# Replacements in an antibody Fv against a Streptomyces ABM domain protein

The starting design is an antibody Fv, with a heavy chain (HC) and a light chain (LC), directed at an ABM domain-containing protein from Streptomyces. All structures and binding changes here are computed predictions, not experimental observations.

Target: MSVHSFRAKIKPAKIAEMEEAGDKMFAAIAAARPEGVRYAWTKLEDGETYVFLVEFENDDNTPLLAVPAFKEVMATLKSEWIAEPLVVERLTPIGSYKLF

Starting design: VH: EVQLVQSGAEVKKPGASVKVSCKASGYTFRHYDMHWVRQAPGQGLEWIGYIDLLMRLKTYRRKFQGRVTMTADTSTSTVYMELSSLRSEDTAVYYCARANESPPEPLGLDYWGQGTLVTVSS VL: DVQVTQSPSSLSASVGDRVTITCRSSQSVVNINGKNLLSWYLHKPGKAPQLLIYEASNRFSGVPDRFSGSGSGTDFTLTISSLQPEDFATYYCQQYYHGPWTFGQGTKVEIK

Computed backbone of the complex, before any changes:
């Protein structure tokens, strides 16, 4: 099991577009029902910084990457939406209640 | 100029492992996914899987799960593919290929390495 | 997995001939933006594959005008309008929408 965080500062003009694409992406993920993954988007109070959290049961084969909508959103994020380089960190779970 | 340079040919016995490297240059390494594709003698191209270098996540075609591992070293801009429990049918040329999936023009696999011949024989 | 089937498996043609190769995907490869995520590659022995066509119909940088792609949804065609000596190779289509990505089995084009 592994947990990853992705912190993204988003161009203000792209926020509405990104959130709309995110809604569609989560609907597609729910329909695909990928196993062994938990995924969430959260937004900071500044309204421009997002923290995406993902847990994989097996990070040496991630079924979320096989979902086309996820790949499309991630590609767009990298190329059009981020205002600053994406910060990616692997996290060690210390404790969890219903979140992981 | 985008270049993908792979490690040299390998000869292995059944049951062994092989680790093929792919060194990238001419672009921002972490911004593009790296795919691996192989071609066995007399066969077509077969997709193995890929690693998302920005998110450090990977996925593999089902037939390779449990035998393949993809890793990366960002300090050297190098991706590795390791295939274990080798069989004679794993004899193939192994290619790394960069994926360009950015809108508005997703390209698929735009640049390829020169290939690495892996021969599995007793 | 999405099956991708090419036809024919091989063909022989003369320099100057028009060559067509078909590719059929078992599922639609159209993304949410209406783009057909199907590519074509040229592969010669001892060399790396080369991208020819992306999004079903767009030529990659440096690809000669004689190469064209068409089709949508599940049915696609690569056309070489006037075959040149350097065009004898194996051609592959690939869908890059559904995971896992899948290639057609290849079409070997031989010069008579």
């Amino acid at each position: 099991m592994s947990v990853h965080s992705f912190r993204a500062k988003i161009k203000p003009a792209k926020i509405a577009e990104m959130e709309e694409a995110g809604d569609k992406m989560f609907a597609a993920i729910a329909a695909a029902r990928p196993e062994g993954v938990r995924y969430a988007w959260t937004k900071l109070e500044d309204g421009e910084t997002y923290v995406f959290l993902v847990e994989f049961e097996n990070d040496d084969n991630t079924p979320l990457l096989a979902v086309p909508a996820f790949k499309e959103v991630m590609a767009t994020l990298k190329s059009e939406w981020i205002a600053e380089p994406l910060v990616v960190e692997r996290l060690t779970p210390i404790g969890s209640y219903k979140l992981f | 100029e985008v270049q993908l340079v792979q490690s040299g040919a390998e000869v292995k016995k059944p049951g062994a492992s092989v680790k093929v490297s792919c060194k990238a240059s001419g672009y921002t390494f972490r911004h593009y996914d790296m795919h691996w594709v192989r071609q066995a003698p007399g066969q077509g191209l077969e997709w193995i899987g890929y690693i998302d270098l920005l998110m450090r996540l990977k996925t593999y075609r089902r037939k390779f799960q449990g035998r393949v591992t993809m890793t990366a070293d960002t300090s050297t801009s190098t991706v590795y593919m390791e295939l274990s429990s080798l069989r004679s049918e794993d004899t193939a040329v192994y290619y790394c290929a960069r994926a360009n999936e950015s809108p508005p023009e997703p390209l698929g696999l735009d640049y390829w390495g020169q290939g690495t011949l892996v021969t599995v024989s007793s | 997995d999405v099956q991708v089937t090419q036809s024919p498996s091989s063909l022989s043609a003369s320099v100057g001939d028009r060559v067509t190769i078909t590719c059929r995907s078992s599922q639609s490869v159209v993304n949410i933006n209406g783009k057909n995520l199907l590519s074509w590659y040229l592969h010669k022995p001892g060399k790396a594959p080369q991208l020819l066509i992306y999004e079903a119909s767009n030529r990659f940088s440096g690809v000669p005008d004689r190469f064209s792609g068409s089709g949508s949804g599940t049915d696609f065609t690569l056309t070489i309008s006037s075959l040149q000596p350097e065009d004898f190779a194996t051609y592959y289509c690939q869908q890059y929408y559904h995971g896992p990505w899948t290639f057609g089995q290849g079409t070997k084009v031989e010069i008579k």

Numbering runs sequentially along each chain, without an antibody numbering scheme. In CDR-H2, HC L54, M55 and L57 lie against a largely hydrophobic surface that includes target F6, F56, L65, M74 and L86. HC K58, T59 and Y60 follow the target loop from D60 to T62. CDR-H3 and CDR-L3 meet the helical stretch from target P68 to T76, and acidic HC residues pair with target K71 and K78.

## HC K58->D

HC K58 forms a salt bridge with target D60, and its backbone hydrogen-bonds to target T62. With aspartate here, predicted affinity falls. The candidate cannot be placed reliably on the target, but repulsion between the new carboxylate and D60 is a plausible cause.

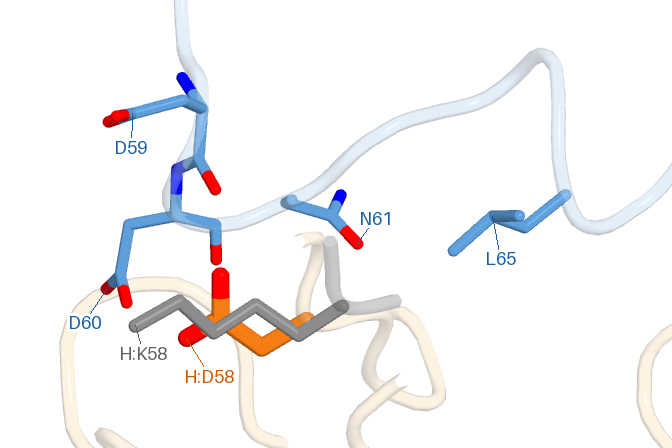
HC K58->D is laid onto the starting pose near target D59, D60 and N61, with the old side chain gray, the new one orange and target residues blue. The close-ups each come from a single predicted structure, whose polar contacts are dashed; only those that persist from model to model count as bonds in the text.

## HC L57->W

HC L57 rests against target F56 and L65. The tryptophan candidate is predicted to bind worse than the starting design. Its position on the target is uncertain, so crowding by the large indole is only a possible explanation.

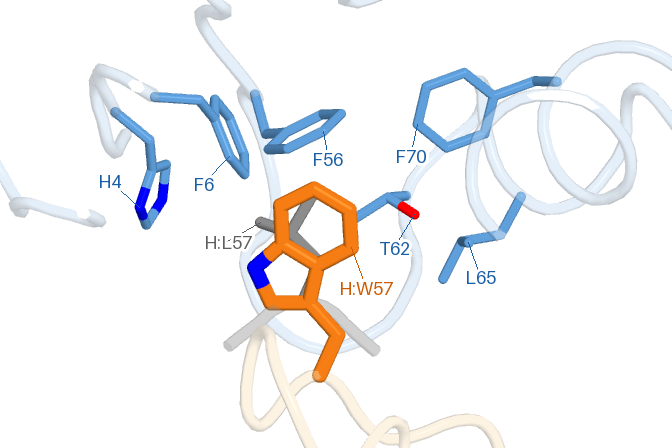
HC L57->W is shown with target F6, F56, L65 and F70.

## HC L54->Y

HC L54 touches target K78 and L86. Tyrosine makes predicted binding stronger, and this candidate becomes the best design so far. Y54 keeps both contacts and adds a hydrogen bond to the L86 backbone, while HC M55 now reaches K78. A broad ring probably suits the hydrocarbon surface offered by the leucine and the stem of the lysine.

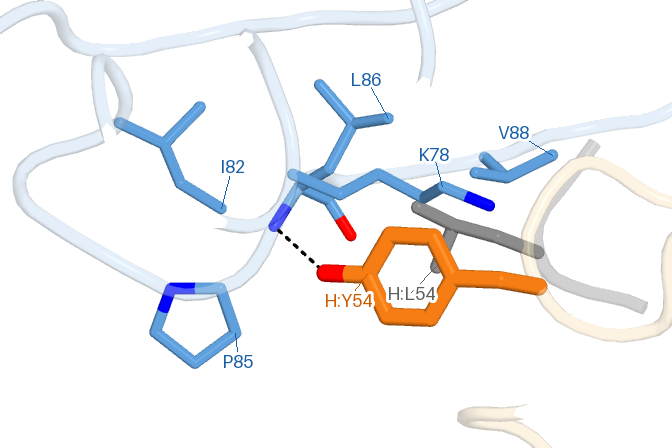
HC L54->Y is shown with target K78, I82 and L86.

## HC M55->Y

In the design carrying HC Y54, HC M55 contacts target F6, M74, K78 and L86. Predicted affinity rises when it becomes tyrosine, and the replacement is carried forward.

Y55 retains those neighbors, adds target L77 and hydrogen-bonds to the M74 backbone. Fuller occupation of this site seems to outweigh several losses: the HC D52 salt bridge to target K78, the HC Y54 hydrogen bond, and HC Y50's contact with target K71.

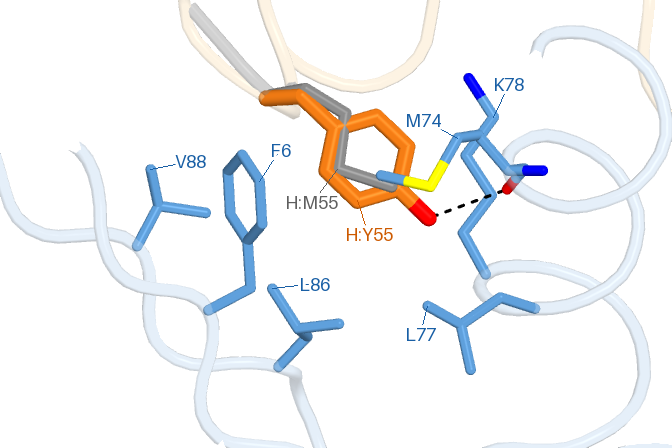
HC M55->Y is shown among target F6, M74, L77, K78 and L86.

## HC Y54->L

HC Y54, lying against target K78 and L86, returns to leucine while HC Y55 stays. Predicted binding is far weaker. Leucine touches the same residues, though HC L57 loses target F6. The ring may cover the surface better and steady the loop, since its hydrogen bond is already absent before this replacement.

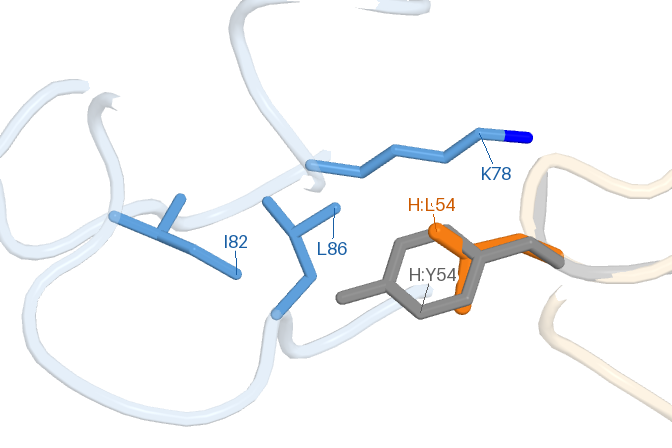
HC Y54->L appears beside target K78, I82 and L86.

## HC L57->W alongside Y54 and Y55

With both tyrosines present, HC L57 contacts target F6, F56, T62, L65 and F70. Tryptophan is disfavored by the calculation in this setting too. It trades target F56 and T62 for N61 and M74. Some contacts return elsewhere, but HC Y50, Y55 and R56 lose target L65, L77 and V88, respectively. The indole appears to fit only by disturbing its neighbors.

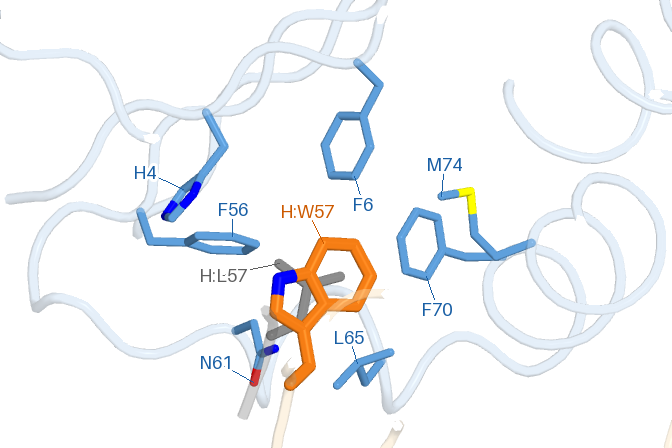
HC L57->W appears among target F6, F56, N61, L65, F70 and M74.

## HC Y54->M

Methionine takes the place of the HC Y54 ring against target K78 and L86. Predicted affinity decreases. Both contacts persist, and HC D33 and D52 even gain salt bridges to K78. A flexible hydrophobic chain is probably only a partial substitute for a flat, rigid ring.

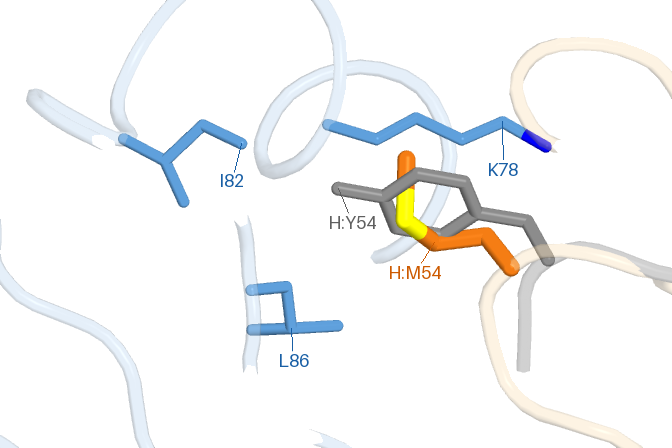
HC Y54->M is drawn with target K78, I82 and L86.

## LC I32->S

LC I32, in CDR-L1, leans on target E72. The serine candidate is predicted to bind better and becomes the best design so far. S32 hydrogen-bonds to E72 through both side chain and backbone, which likely suits a carboxylate better than a hydrocarbon neighbor does. LC Y97 stops packing against E72, while HC Y55 and S102 gain hydrogen bonds to the target backbone at K78 and A75, respectively.

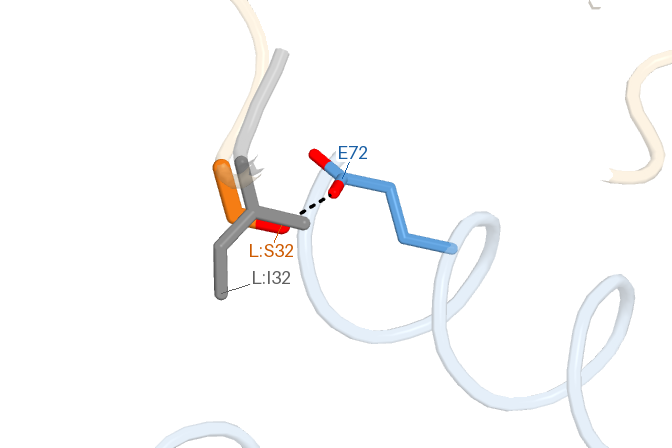
LC I32->S is drawn beside target E72.

## HC P104->K

HC P104, in CDR-H3, has no lasting contact with the target. Lysine leaves predicted affinity about the same and is not kept. It only grazes target E80, apparently too loosely for the opposite charges to help. LC G99 gains a backbone hydrogen bond with target A66, but HC S102 and LC Y97 lose their bonds to target A75 and E72.

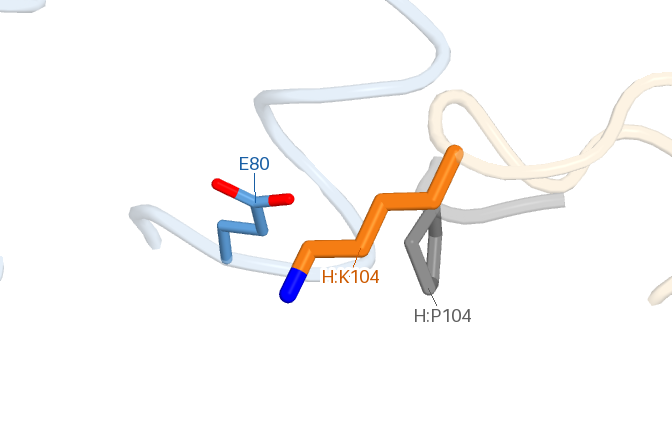
HC P104->K is shown near target E80.

## HC Y50->F

HC Y50 sits against target L65, and phenylalanine removes only its hydroxyl. Predicted binding is essentially unchanged, so tyrosine stays. F50 still meets L65, suggesting that the ring is enough here, although HC S102 loses its hydrogen bond to target A75.

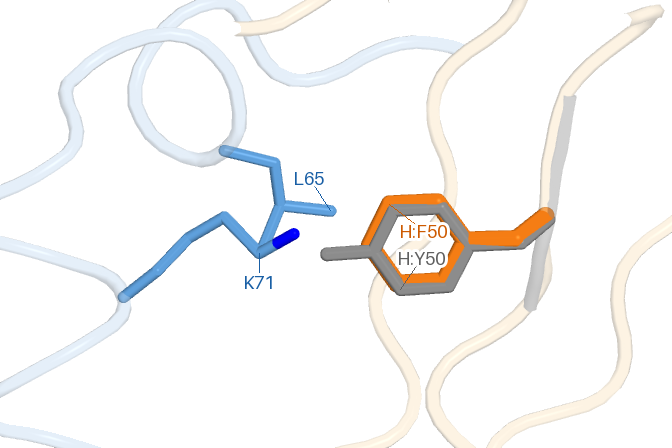
HC Y50->F is shown with target L65 and K71.

## HC Y54->E

Glutamate brings a negative charge to where HC Y54 covers target K78 and L86. Predicted affinity falls sharply. E54 touches K78 without a salt bridge and gives up L86. HC L57 also loses target L65 and F70, and HC S102 its bond to target A75. A carboxylate probably matches this partly nonpolar spot poorly and unsettles the surrounding packing.

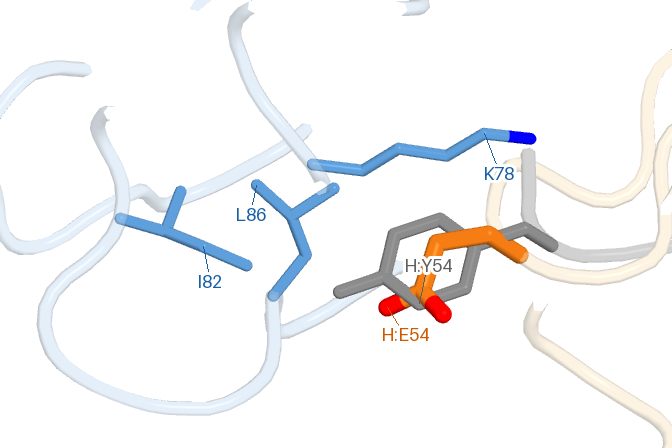
HC Y54->E appears with target K78, I82 and L86.

## HC L57->V

In the best design so far, HC L57 reaches target F6, F56, L65 and F70. Predicted binding is weaker with valine, which keeps F56 and L65 and adds target T62 but misses F6 and F70. Valine seems too short and tryptophan too bulky, leaving leucine as the best fit of the three.

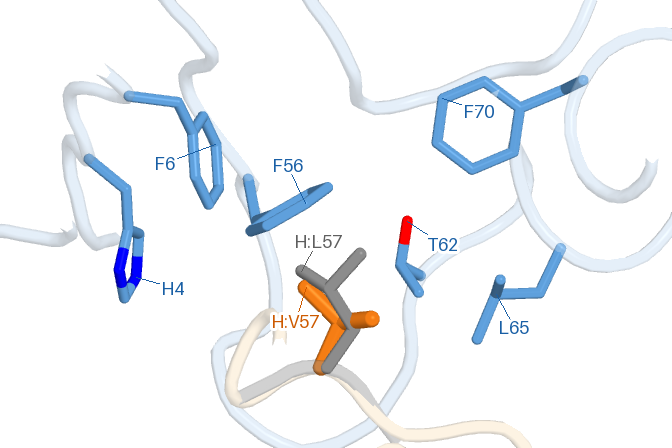
HC L57->V is drawn among target F6, F56, T62, L65 and F70.

## HC R30->L

HC R30, in CDR-H1, makes no consistent contact with the target. The calculation is about neutral toward leucine, and arginine remains. L30 likewise fails to engage the target, which probably explains the result. Nearby, the HC H31 backbone gains a hydrogen bond to target K78, while HC Y55 stops packing against that lysine.

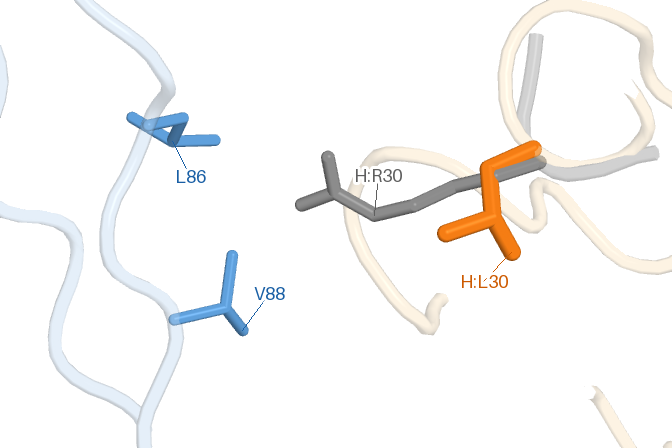
HC R30->L is shown with target L86 and V88.

## HC Y54->K

This replacement puts a positive charge where HC Y54 meets target K78 and L86. The candidate is predicted to bind far worse. No dependable pose emerges, so repulsion from K78 and the loss of ring packing are inferences from chemistry alone.

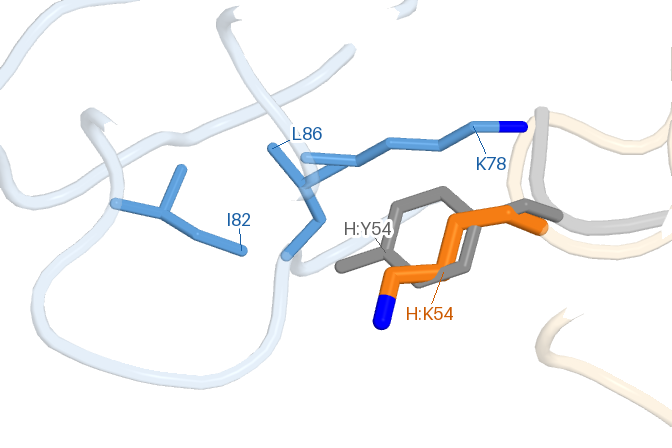
HC Y54->K is drawn near target K78, I82 and L86.

## LC G99->N

LC G99, in CDR-L3, only brushes target A66. With asparagine, predicted affinity increases, and the replacement joins the best design so far. N99 hydrogen-bonds to the target L65 backbone and to target K71, against which it also lies. The amide appears to reach polar partners that glycine cannot, outweighing a lost hydrogen bond between the HC Y60 backbone and target N61.

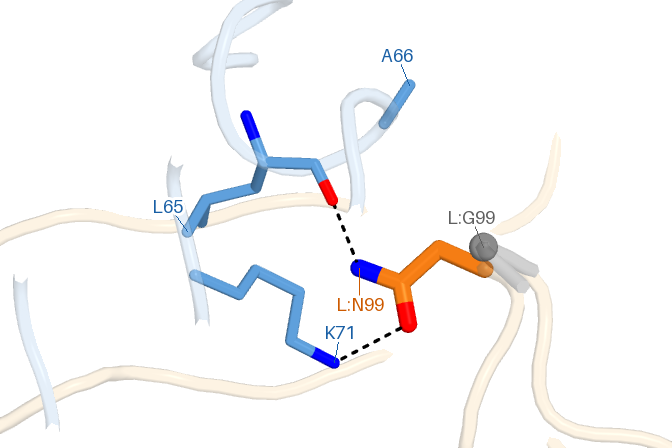
LC G99->N appears beside target L65, A66 and K71.

## HC Y54->D

Aspartate, a short acid, replaces HC Y54 against target K78 and L86. It is strongly disfavored by the calculation. Both HC D54 and D52 form salt bridges with K78, yet position 54 loses L86, and HC Y55 loses its hydrogen bond to the K78 backbone. Charge pairing apparently cannot repay the loss of the ring.

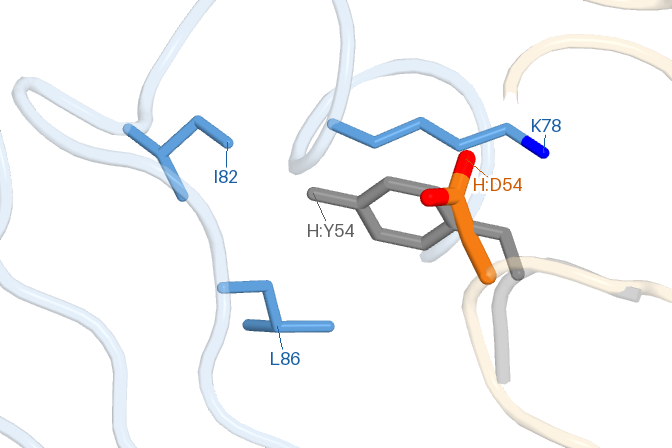
HC Y54->D is shown beside target K78, I82 and L86.

## HC P104->K alongside LC N99

With LC N99 in place, HC P104 makes glancing contact with target E80. Lysine again brings no clear change in predicted binding, so proline stays. Its contact with E80 is just as marginal, which may be why the charge adds nothing. LC N99 picks up target A66, but hydrogen bonds to target A75 and E72 are lost.

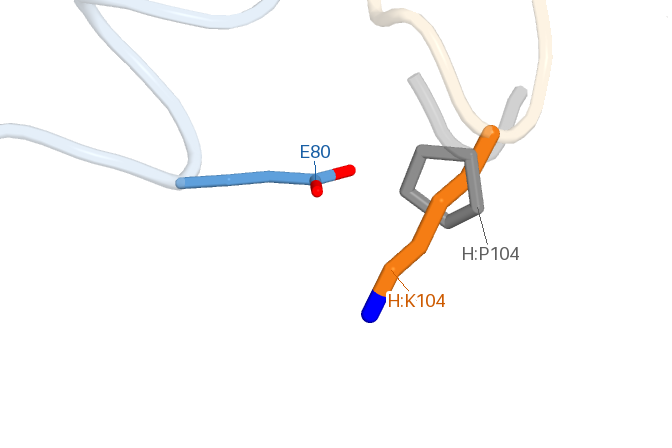
HC P104->K is drawn with target E80.

## The final design: HC L54->Y/M55->Y and LC I32->S/G99->N

The best design overall carries these four replacements. It is predicted to bind far better than the starting design, and its interface is modelled with confidence.

Final design: VH: EVQLVQSGAEVKKPGASVKVSCKASGYTFRHYDMHWVRQAPGQGLEWIGYIDLYYRLKTYRRKFQGRVTMTADTSTSTVYMELSSLRSEDTAVYYCARANESPPEPLGLDYWGQGTLVTVSS VL: DVQVTQSPSSLSASVGDRVTITCRSSQSVVNSNGKNLLSWYLHKPGKAPQLLIYEASNRFSGVPDRFSGSGSGTDFTLTISSLQPEDFATYYCQQYYHNPWTFGQGTKVEIK

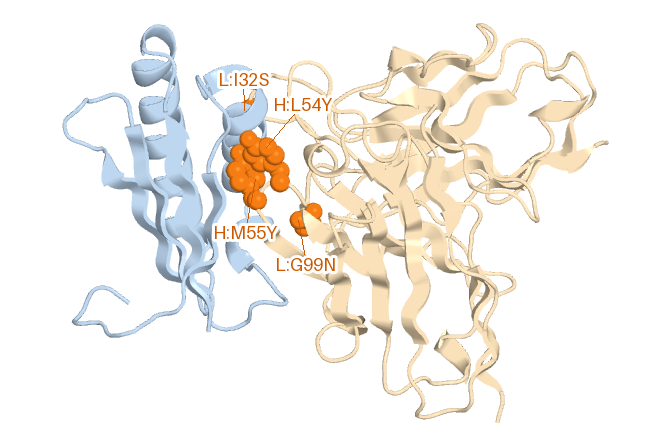
The whole complex shows the target in pale blue and the binder in pale orange, with the side chains of HC Y54, HC Y55, LC S32 and LC N99 as orange spheres.

## What this target wants from a binder

The predictions favor an interface built around CDR-H2. Tyrosine at HC 54 covers target K78 and L86. Tyrosine at HC 55 fits among target F6, M74 and L77 while hydrogen-bonding to the helix backbone. HC 57 does best with a medium-sized hydrophobic residue, leucine, and HC 58 with lysine opposite target D60.

On the light chain, the calculation favors small polar side chains with partners in reach: serine at LC 32 for target E72, and asparagine at LC 99 for target K71 and the L65 backbone. The replacements tried at HC 30 and 104, and removal of the HC Y50 hydroxyl, make little predicted difference.

The predictions argue against aspartate at HC 58, against tryptophan or valine at HC 57, and most strongly against giving up the ring at HC 54 for leucine or a charge of either sign, even one that forms a salt bridge.